# Fitting a minibinder to a helical face of a crAss001_48 related protein

The chemical problem at this site was to cover exposed aromatic and aliphatic side chains while finding partners for the amides and charges right beside them. Covering a greasy patch is generally favorable, but burying a polar group without a hydrogen bond has a cost. The target was a crAss001_48 related protein from Limosilactobacillus, and the binder was a 79-residue minibinder.

Target sequence: MADTLNELNEKLRSGNYHLIKEDYALHDDVEEYVFHLQREDLGSRLLKLQAEKMRLQNEANRLHAFLITSECNMLSQEEQYLLGHQWNVMNDYLNTLKKRIKLIKEKLQ

Starting binder: MERPSISLLDGLEDFAANAVRNIDDDNVDPYGEHASSLIARLKASGEDPEKVEKLEREFRRVMREAERNRERARERARR

Predicted complex (target, then binder):
């Protein structure tokens, strides 16, 4: 029925499924198309985001540890600014990852 | 053609804006440590002390609010 085709189209457009296999066959003037869709695994996506956040946090921690040293204070003002700005950008990214993780956790509840 | 360099004061402005949007109960200490270091460097330089003092006051307000929020979160975690 038209409802089945509409449902397939909605799933393909939503971004919540991806095509993993497609098959075609011809049977006595009947064309058969088979689409294998895999639902996005929210648990797997959550784990990937948590790992990304952890790696970024580790790098931000290392930069922070340098920013508060006397060695950093000996750099030019421009260099100090750029490193501080880099840390600020990393924190913006971390905050965004935190919010994305929260949204996925809410969907899993 | 003047204004070629970025100053440490520009860094404090950038940092203060970042703190307002990103500081949370799980990152209060790193922000406090960086702020203390940066403000101390700026005060030692003597550059634009009125602006440094204004930014220091703004940042201290943000830090007090963040510290209160962290204390509330710790109390709730005890259940």
């Amino acid at each position: 029925m038209a409802d089945t085709l509409n449902e397939l189209n909605e799933k393909l457009r939503s971004g919540n499924y991806h095509l993993i296999k497609e098959d075609y066959a011809l049977h006595d003037d009947v064309e058969e198309y088979v689409f294998h869709l895999q639902r996005e695994d929210l648990g797997s996506r959550l784990l990937k985001l948590q790992a990304e956040k952890m790696r970024l946090q580790n790098e931000a921690n290392r930069l922070h540890a340098f920013l508060i040293t006397s060695e950093c204070n000996m750099l030019s003002q421009e260099e100090q600014y750029l490193l501080g700005h880099q840390w600020n950008v990393m924190n913006d990214y971390l905050n965004t990852l935190k919010k994305r993780i929260k949204l996925i956790k809410e969907k899993l509840q | 053609m003047e204004r070629p360099s970025i100053s440490l004061l520009d860094g404090l402005e950038d940092f203060a804006a970042n703190a307002v949007r990103n500081i949370d109960d799980d990152n209060v200490d790193p922000y406090g440590e960086h702020a203390s270091s940066l403000i101390a460097r700026l005060k030692a330089s003597g550059e634009d002390p009125e602006k440094v003092e204004k930014l220091e006051r703004e940042f201290r307000r943000v830090m007090r609010e963040a510290e209160r929020n962290r204390e509330r979160a710790r109390e709730r975690a005890r259940r």

Nobody measured binding here; every structure and outcome came from computational prediction. Each trial mutated the best binder so far, called the reference. All mutations were in the binder, and target residues are labelled as such.

## The aromatic center and its polar border

In trial 1, methionine in place of Gly11, alanine in place of Pro30 and tyrosine in place of His34 were together predicted to enhance affinity over the start. On helix 2, His34 had rested against target Leu67, whereas tyrosine also reached target Ile68, Gly84 and Trp87. On helix 1, Met11 covered target Gln80 and Tyr81, where glycine had only grazed the ring. Ala30 kept proline's contacts, while binder Asp10 and Asp14 left target Tyr81. Better hydrophobic coverage was a plausible cause, though no mutation was isolated. All three entered the reference.

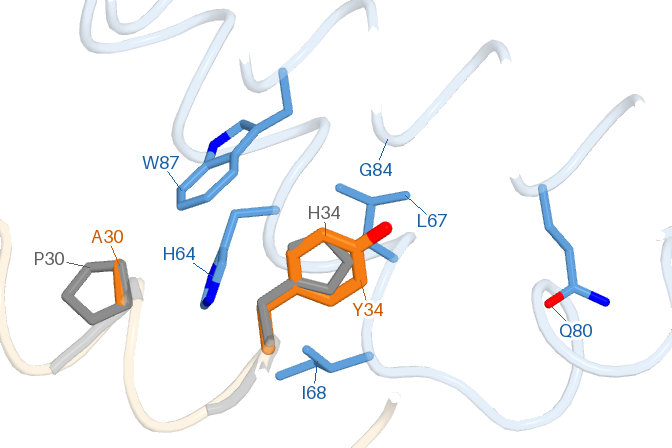
Tyrosine in place of His34 and alanine in place of Pro30, with old side chains gray, new ones orange, and target residues including His64, Leu67 and Trp87 blue. Throughout, dashed lines are the polar contacts of just the one model drawn; the text counts only contacts that most of the models share.

Trial 2 checked tyrosine in place of Asp24, arginine in place of Ala30 and alanine in place of Ser37 in silico, and the set looked like a downgrade. Loop residue 24 traded its salt bridge with target Lys98 for packing against target Asn91 and Asn95. Arg30 added a hydrogen bond to target Asn61, and Ala37 still met target Ile68. Binder Asn18 and Asn22 lost their bonds to target Asp92, so the polar losses may have outweighed the gains.

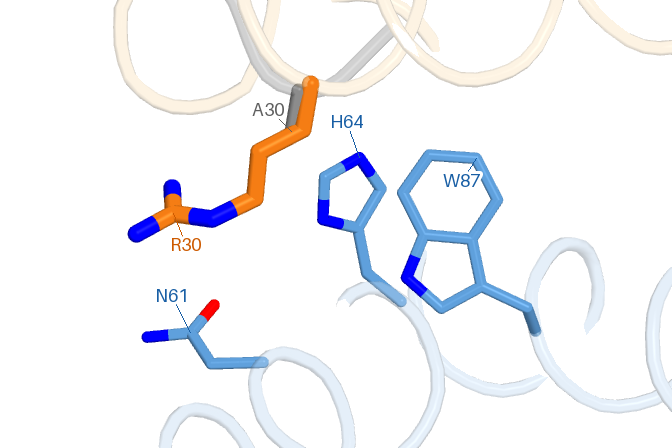
Arginine in place of Ala30, beside target Asn61, His64 and Trp87.

With glutamine in place of Ser7, leucine in place of Asn18 and leucine in place of Ser37, binding in trial 3 was expected to be compromised. Asn18, on helix 1, had hydrogen-bonded to target Asp92 and the backbone of target Asn88. Leucine kept the packing but could make neither bond, a possible reason for the decline. Positions 7 and 37 kept their partners.

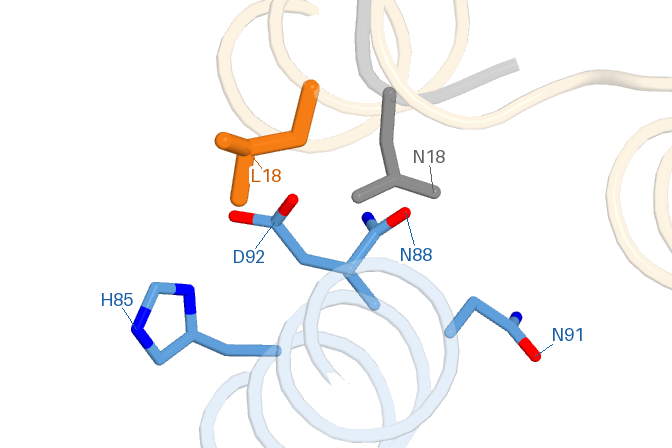
Leucine in place of Asn18, near target Asn88, Asn91 and Asp92.

As for trial 4, glutamate in place of Tyr31 greatly weakened predicted affinity. This helix 2 tyrosine had lain against target Trp87 and Asn91 and hydrogen-bonded to the latter. The variant could not be placed reliably, so its contacts were unknown. Presumably a charged, flexible side chain was a poor substitute for a broad ring beside tryptophan.

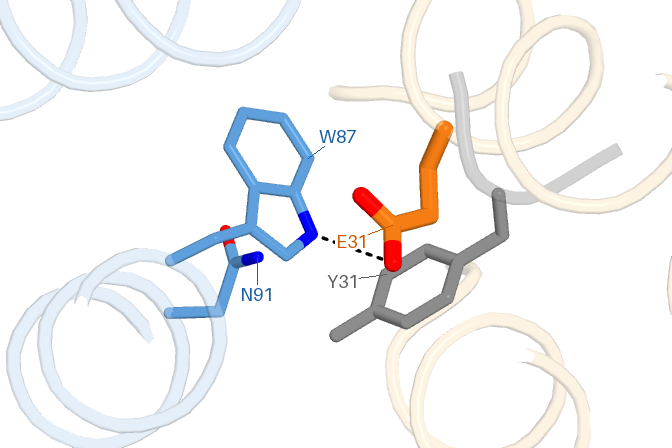
Glutamate in place of Tyr31, with target Trp87 and Asn91.

In trial 5, serine in place of Asn18 was predicted to preserve affinity. Serine gave up the bonds to target Asp92 and the target Asn88 backbone, but still touched and hydrogen-bonded to that asparagine. Added packing elsewhere, including binder Asp14 against target Tyr81, may have compensated. The reference kept Asn18.

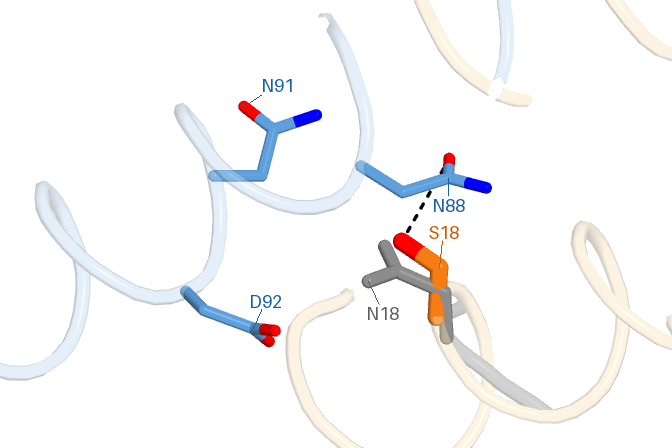
Serine in place of Asn18, facing target Asn88, Asn91 and Asp92.

Trial 6 tested asparagine in place of Ile6, lysine in place of Asn22 and methionine in place of Arg41 in silico, and this looked like a major downgrade. Ile6 had covered target Tyr81, Asn22 had bonded to target Asp92, and Arg41 had bonded to target Gln80 and the backbone of target Leu67. With widely separated sites altered and no trustworthy arrangement of the complex, the blame could not be divided.

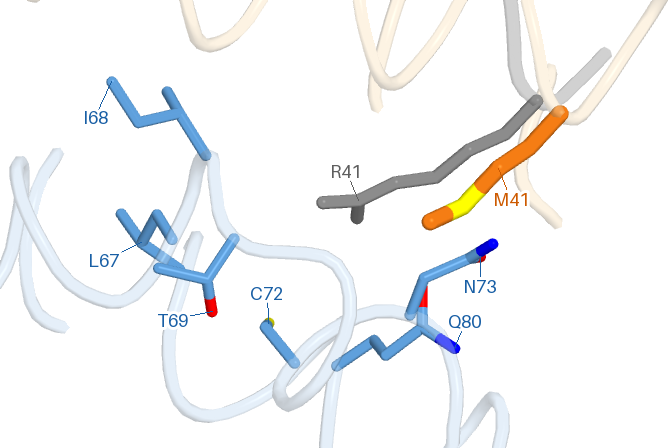
Methionine in place of Arg41, with the variant laid onto the reference's pose near target Leu67, Asn73 and Gln80.

Given valine in place of Glu13, histidine in place of Tyr34 and phenylalanine in place of Ser37, binding in trial 7 was expected to suffer badly. His34 touched target His64, Leu67 and Trp87 but lost tyrosine's reach to target Ile68 and Gly84. Phe37 stayed against target Ile68, and position 13 had no steady partner before or after. Binder Ala30 and Arg41 also lost hydrogen bonds, suggesting that helix 2 sat less well.

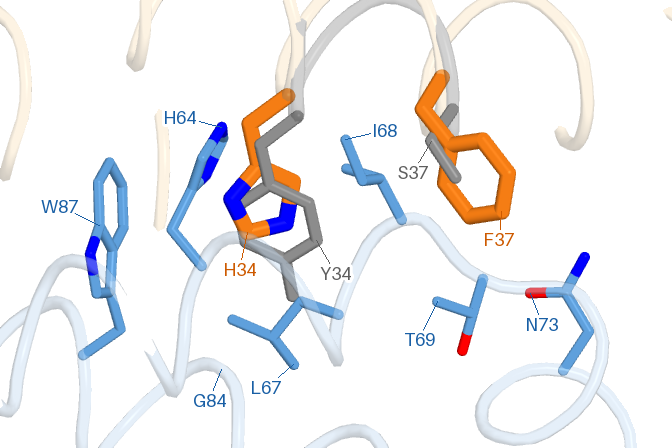
Histidine in place of Tyr34 and phenylalanine in place of Ser37, near target Leu67, Ile68, Gly84 and Trp87.

## The N-terminal loop and the flanking contacts

Turning to trial 8, proline in place of Ile6 improved predicted affinity. Both residues lay against target Tyr81, so the contacts did not explain the gain. Proline restricts the backbone and may have steadied the loop while still offering a nonpolar surface to the ring. Pro6 was carried forward.

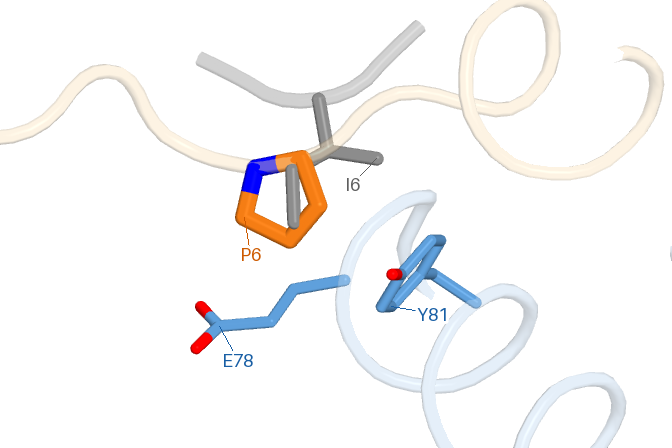
Proline in place of Ile6, beside target Glu78 and Tyr81.

In trial 9, serine in place of Asn18, now compared with the Pro6 reference, was predicted to reduce affinity. The local exchange matched trial 5, but this time binder Leu8 also lost its hold on target Gln77 and Gln80, despite new packing nearby. The effect of serine apparently depended on the surrounding sequence.

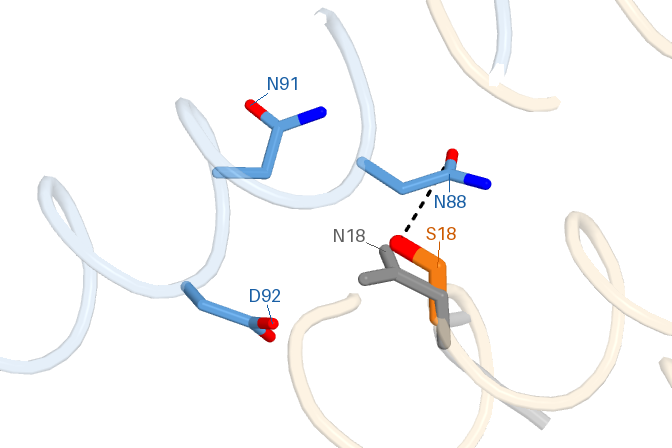
Serine in place of Asn18, with target Asn88, Asn91 and Asp92.

Modelled in trial 10, asparagine in place of Leu8, asparagine in place of Phe15 and histidine in place of Asn18 looked like a step down. Leu8 had engaged target Gln77 and Gln80, whereas Asn8 only brushed the surface. Asn15 exchanged packing against target Trp87 for a hydrogen bond to target Asn88. His18 kept the bond to target Asp92 but lost the backbone one. Stripping nonpolar surface from helix 1 was a likely cost.

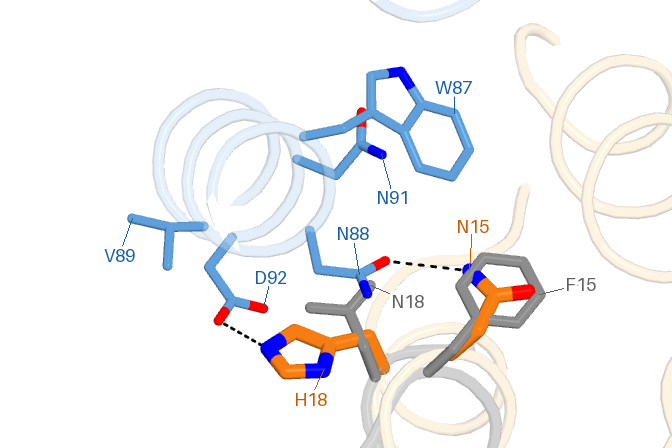
Histidine in place of Asn18 and asparagine in place of Phe15, near target Trp87, Asn88 and Asp92.

With lysine in place of Arg21 on helix 1, binding in trial 11 was expected to be weaker. The salt bridge to target Asp92 survived, although binder Leu8 lost its contacts. Arginine's broad guanidinium group may suit that carboxylate better, but the local contacts did not show why.

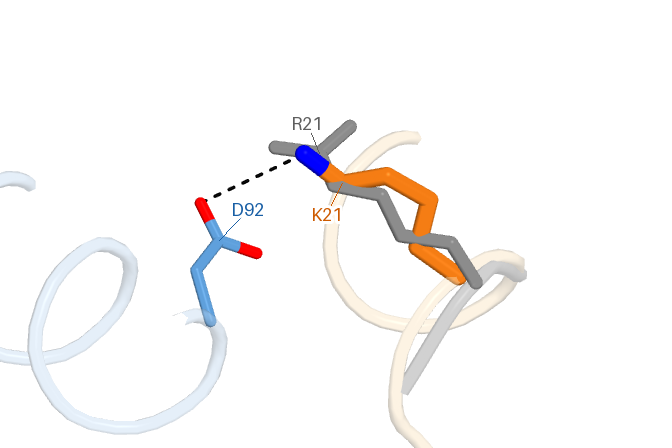
Lysine in place of Arg21, opposite target Asp92.

As for trial 12, histidine in place of Arg41 lowered computed affinity. This helix 2 position still touched target Asn73 and bonded to target Gln80, but lost its bonds to the backbone of target Leu67 and Thr69. Histidine was probably too short to span these partners. Binder Leu8 also lost its backbone bond to target Gln77.

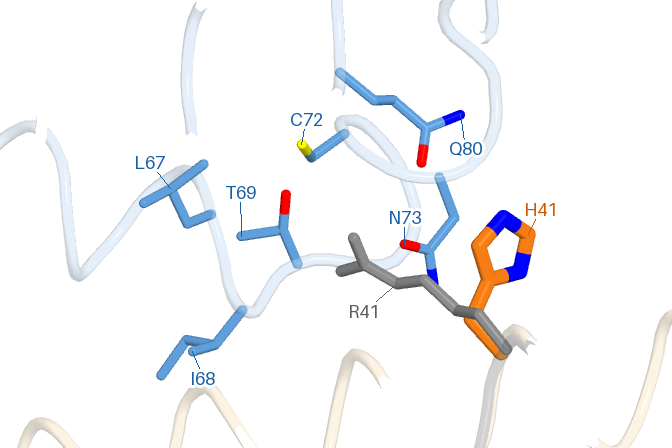
Histidine in place of Arg41, among target Leu67, Thr69, Asn73 and Gln80.

## Around target Tyr81 and Trp87

In trial 13, phenylalanine in place of Met11, tryptophan in place of Phe15 and glutamine in place of Glu33 were predicted to reduce affinity. Phe11 kept target Tyr81 while swapping target Gly84 for Gln80, and Gln33 stayed against target His64. Trp15 merely skimmed target Trp87, where phenylalanine had packed, so the larger ring may have fitted poorly. Binder Leu8 lost packing too.

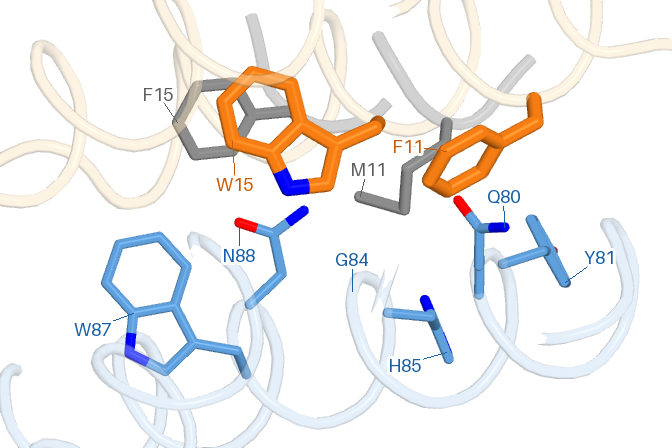
Phenylalanine in place of Met11 and tryptophan in place of Phe15, near target Tyr81, Gly84 and Trp87.

Trial 14 checked serine in place of Met11, tyrosine in place of Phe15 and leucine in place of Glu33 in silico, and the result looked like a downgrade. Tyr15 and Leu33 retained target Trp87 and His64, respectively. Serine hardly reached target Tyr81 and left target Gly84 uncovered, making the loss of methionine's bulk the most visible suspect.

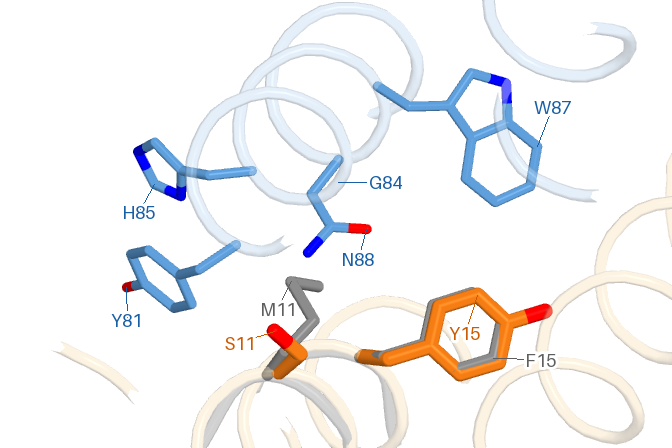
Serine in place of Met11 and tyrosine in place of Phe15, beside target Tyr81, Gly84 and Trp87.

With threonine in place of Ser5, leucine in place of Phe15 and tyrosine in place of Glu67, binding in trial 15 was expected to improve. Thr5 settled against target Gln77 and Glu78, where serine had made no lasting contact. Binder Pro6 took over the backbone bond to target Gln77 as Leu8 disengaged, so losing Leu8's contacts was not always harmful. Leu15 still met target Trp87, and binder position 67, on helix 3, remained without a steady partner. All three mutations were carried forward, their individual contributions unresolved.

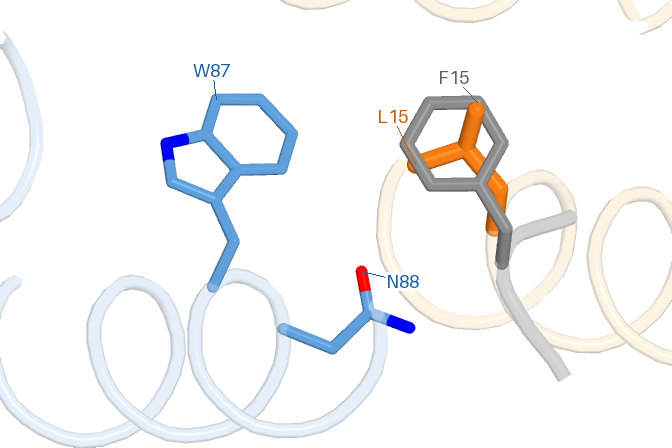
Leucine in place of Phe15, next to target Trp87 and Asn88.

Turning to trial 16, isoleucine in place of Met11, phenylalanine in place of Leu15 and histidine in place of Tyr34 sharply weakened predicted affinity. Positions 11 and 15 kept their partners, but His34 held only target Leu67, giving up target Ile68, Gly84 and Trp87. Binder Pro6, Asn22 and Ala30 also lost hydrogen bonds. Together with trials 1 and 7, this suggested a preference for Tyr34, although that position never changed alone.

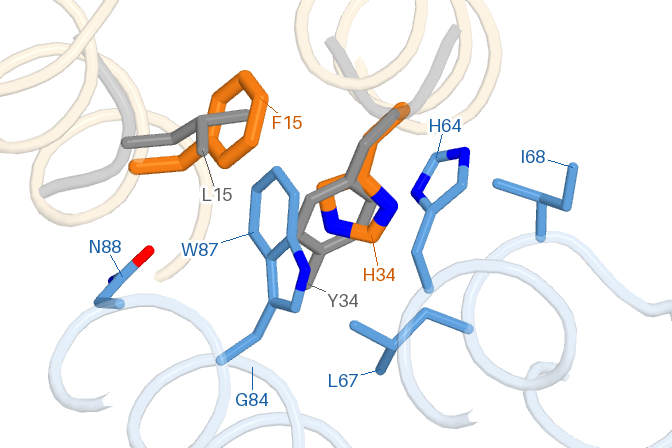
Histidine in place of Tyr34 and phenylalanine in place of Leu15, with target Leu67, Ile68, Gly84 and Trp87.

## Around target Asn88 and Asp92

In trial 17, threonine in place of Ser7, serine in place of Asn18 and asparagine in place of Ser37 were predicted to preserve affinity. Thr7, like serine, only grazed target Gln77, and position 37 gained faint contact with target Ile68 and Asn73. Ser18 again bonded to target Asn88 but not Asp92. Binder Thr5 and Pro6 lost contacts at no evident net cost, and the reference stayed unchanged.

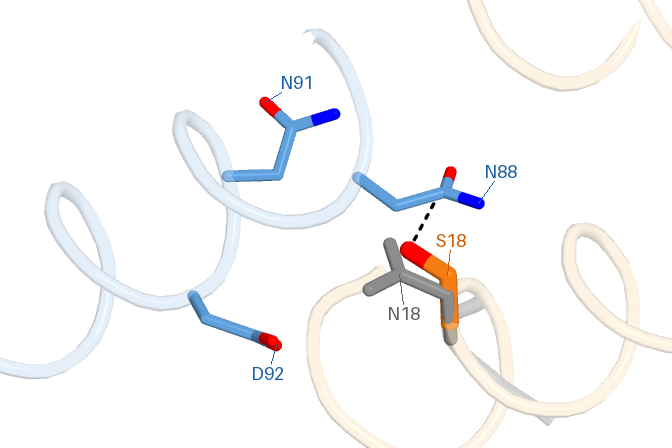
Serine in place of Asn18, near target Asn88, Asn91 and Asp92.

Checked alone in silico in trial 18, serine in place of Asn18 looked like a wash. It made the same trade, keeping a bond to target Asn88 and dropping target Asp92, with no changes elsewhere. A small polar residue thus seemed adequate in some backgrounds but never better, and Asn18 remained.

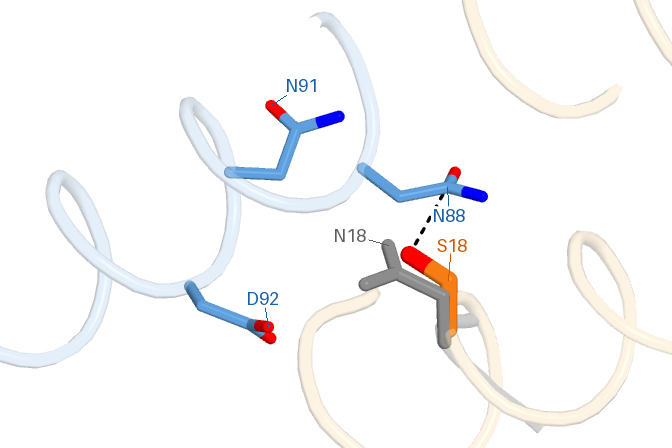
Serine in place of Asn18, alongside target Asn88, Asn91 and Asp92.

With lysine in place of Asn22, binding in trial 19 was expected to be severely compromised. This helix 1 asparagine had nestled among target Asn91, Asp92 and Asn95, hydrogen-bonding to the aspartate and to Asn95. Lysine formed a salt bridge with target Asp92 but lost the neighbors, and contacts shifted as far away as the N-terminal loop. A charge pair apparently could not replace a compact amide that both donates and accepts hydrogen bonds. The same mutation may have contributed in trial 6.

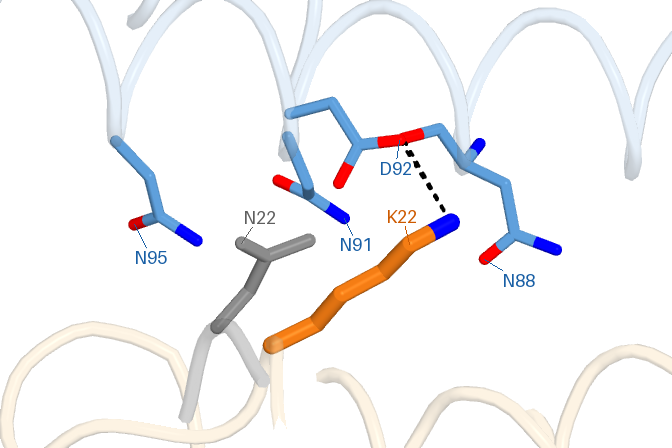
Lysine in place of Asn22, facing target Asn91, Asp92 and Asn95.

## The whole interface

The best design was the reference from trial 15, predicted to bind far better than the start. It carried the mutations to Thr5, Pro6, Met11, Leu15, Ala30, Tyr34 and Tyr67.

Final binder: MERPTPSLLDMLEDLAANAVRNIDDDNVDAYGEYASSLIARLKASGEDPEKVEKLEREFRRVMREAYRNRERARERARR

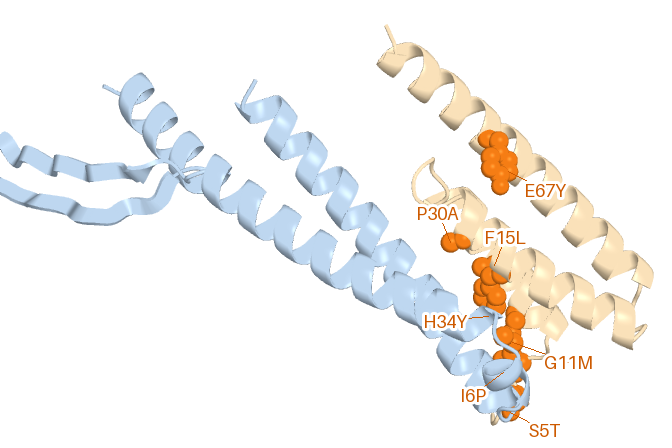
The final complex, with the target pale blue, the binder pale orange, and side chains that differ from the start as orange spheres.

The predictions favored a well-fitted nonpolar center. That meant binder Tyr31 against target Trp87 and Asn91, Tyr34 spanning target Leu67, Ile68, Gly84 and Trp87, Pro6 and Met11 over target Tyr81, and a moderately sized hydrophobe such as Leu15 beside target Trp87. Single mutations supported Tyr31 and Pro6, while the other preferences were inferred from combinations.

Around that center, they favored polar groups of a particular shape and reach: binder Asn22 between target Asp92 and Asn95, Arg21 paired with target Asp92, Arg41 by target Asn73 and Gln80, and asparagine, or less dependably serine, at position 18. The salt bridge from binder Asp24 to target Lys98 also looked worth keeping, on weaker evidence. They argued against putting glutamate at position 31, shrinking Tyr34 to histidine, using small polar residues at 11 or 15, and choosing lysine at 21 or 22 merely because its charge complements the target.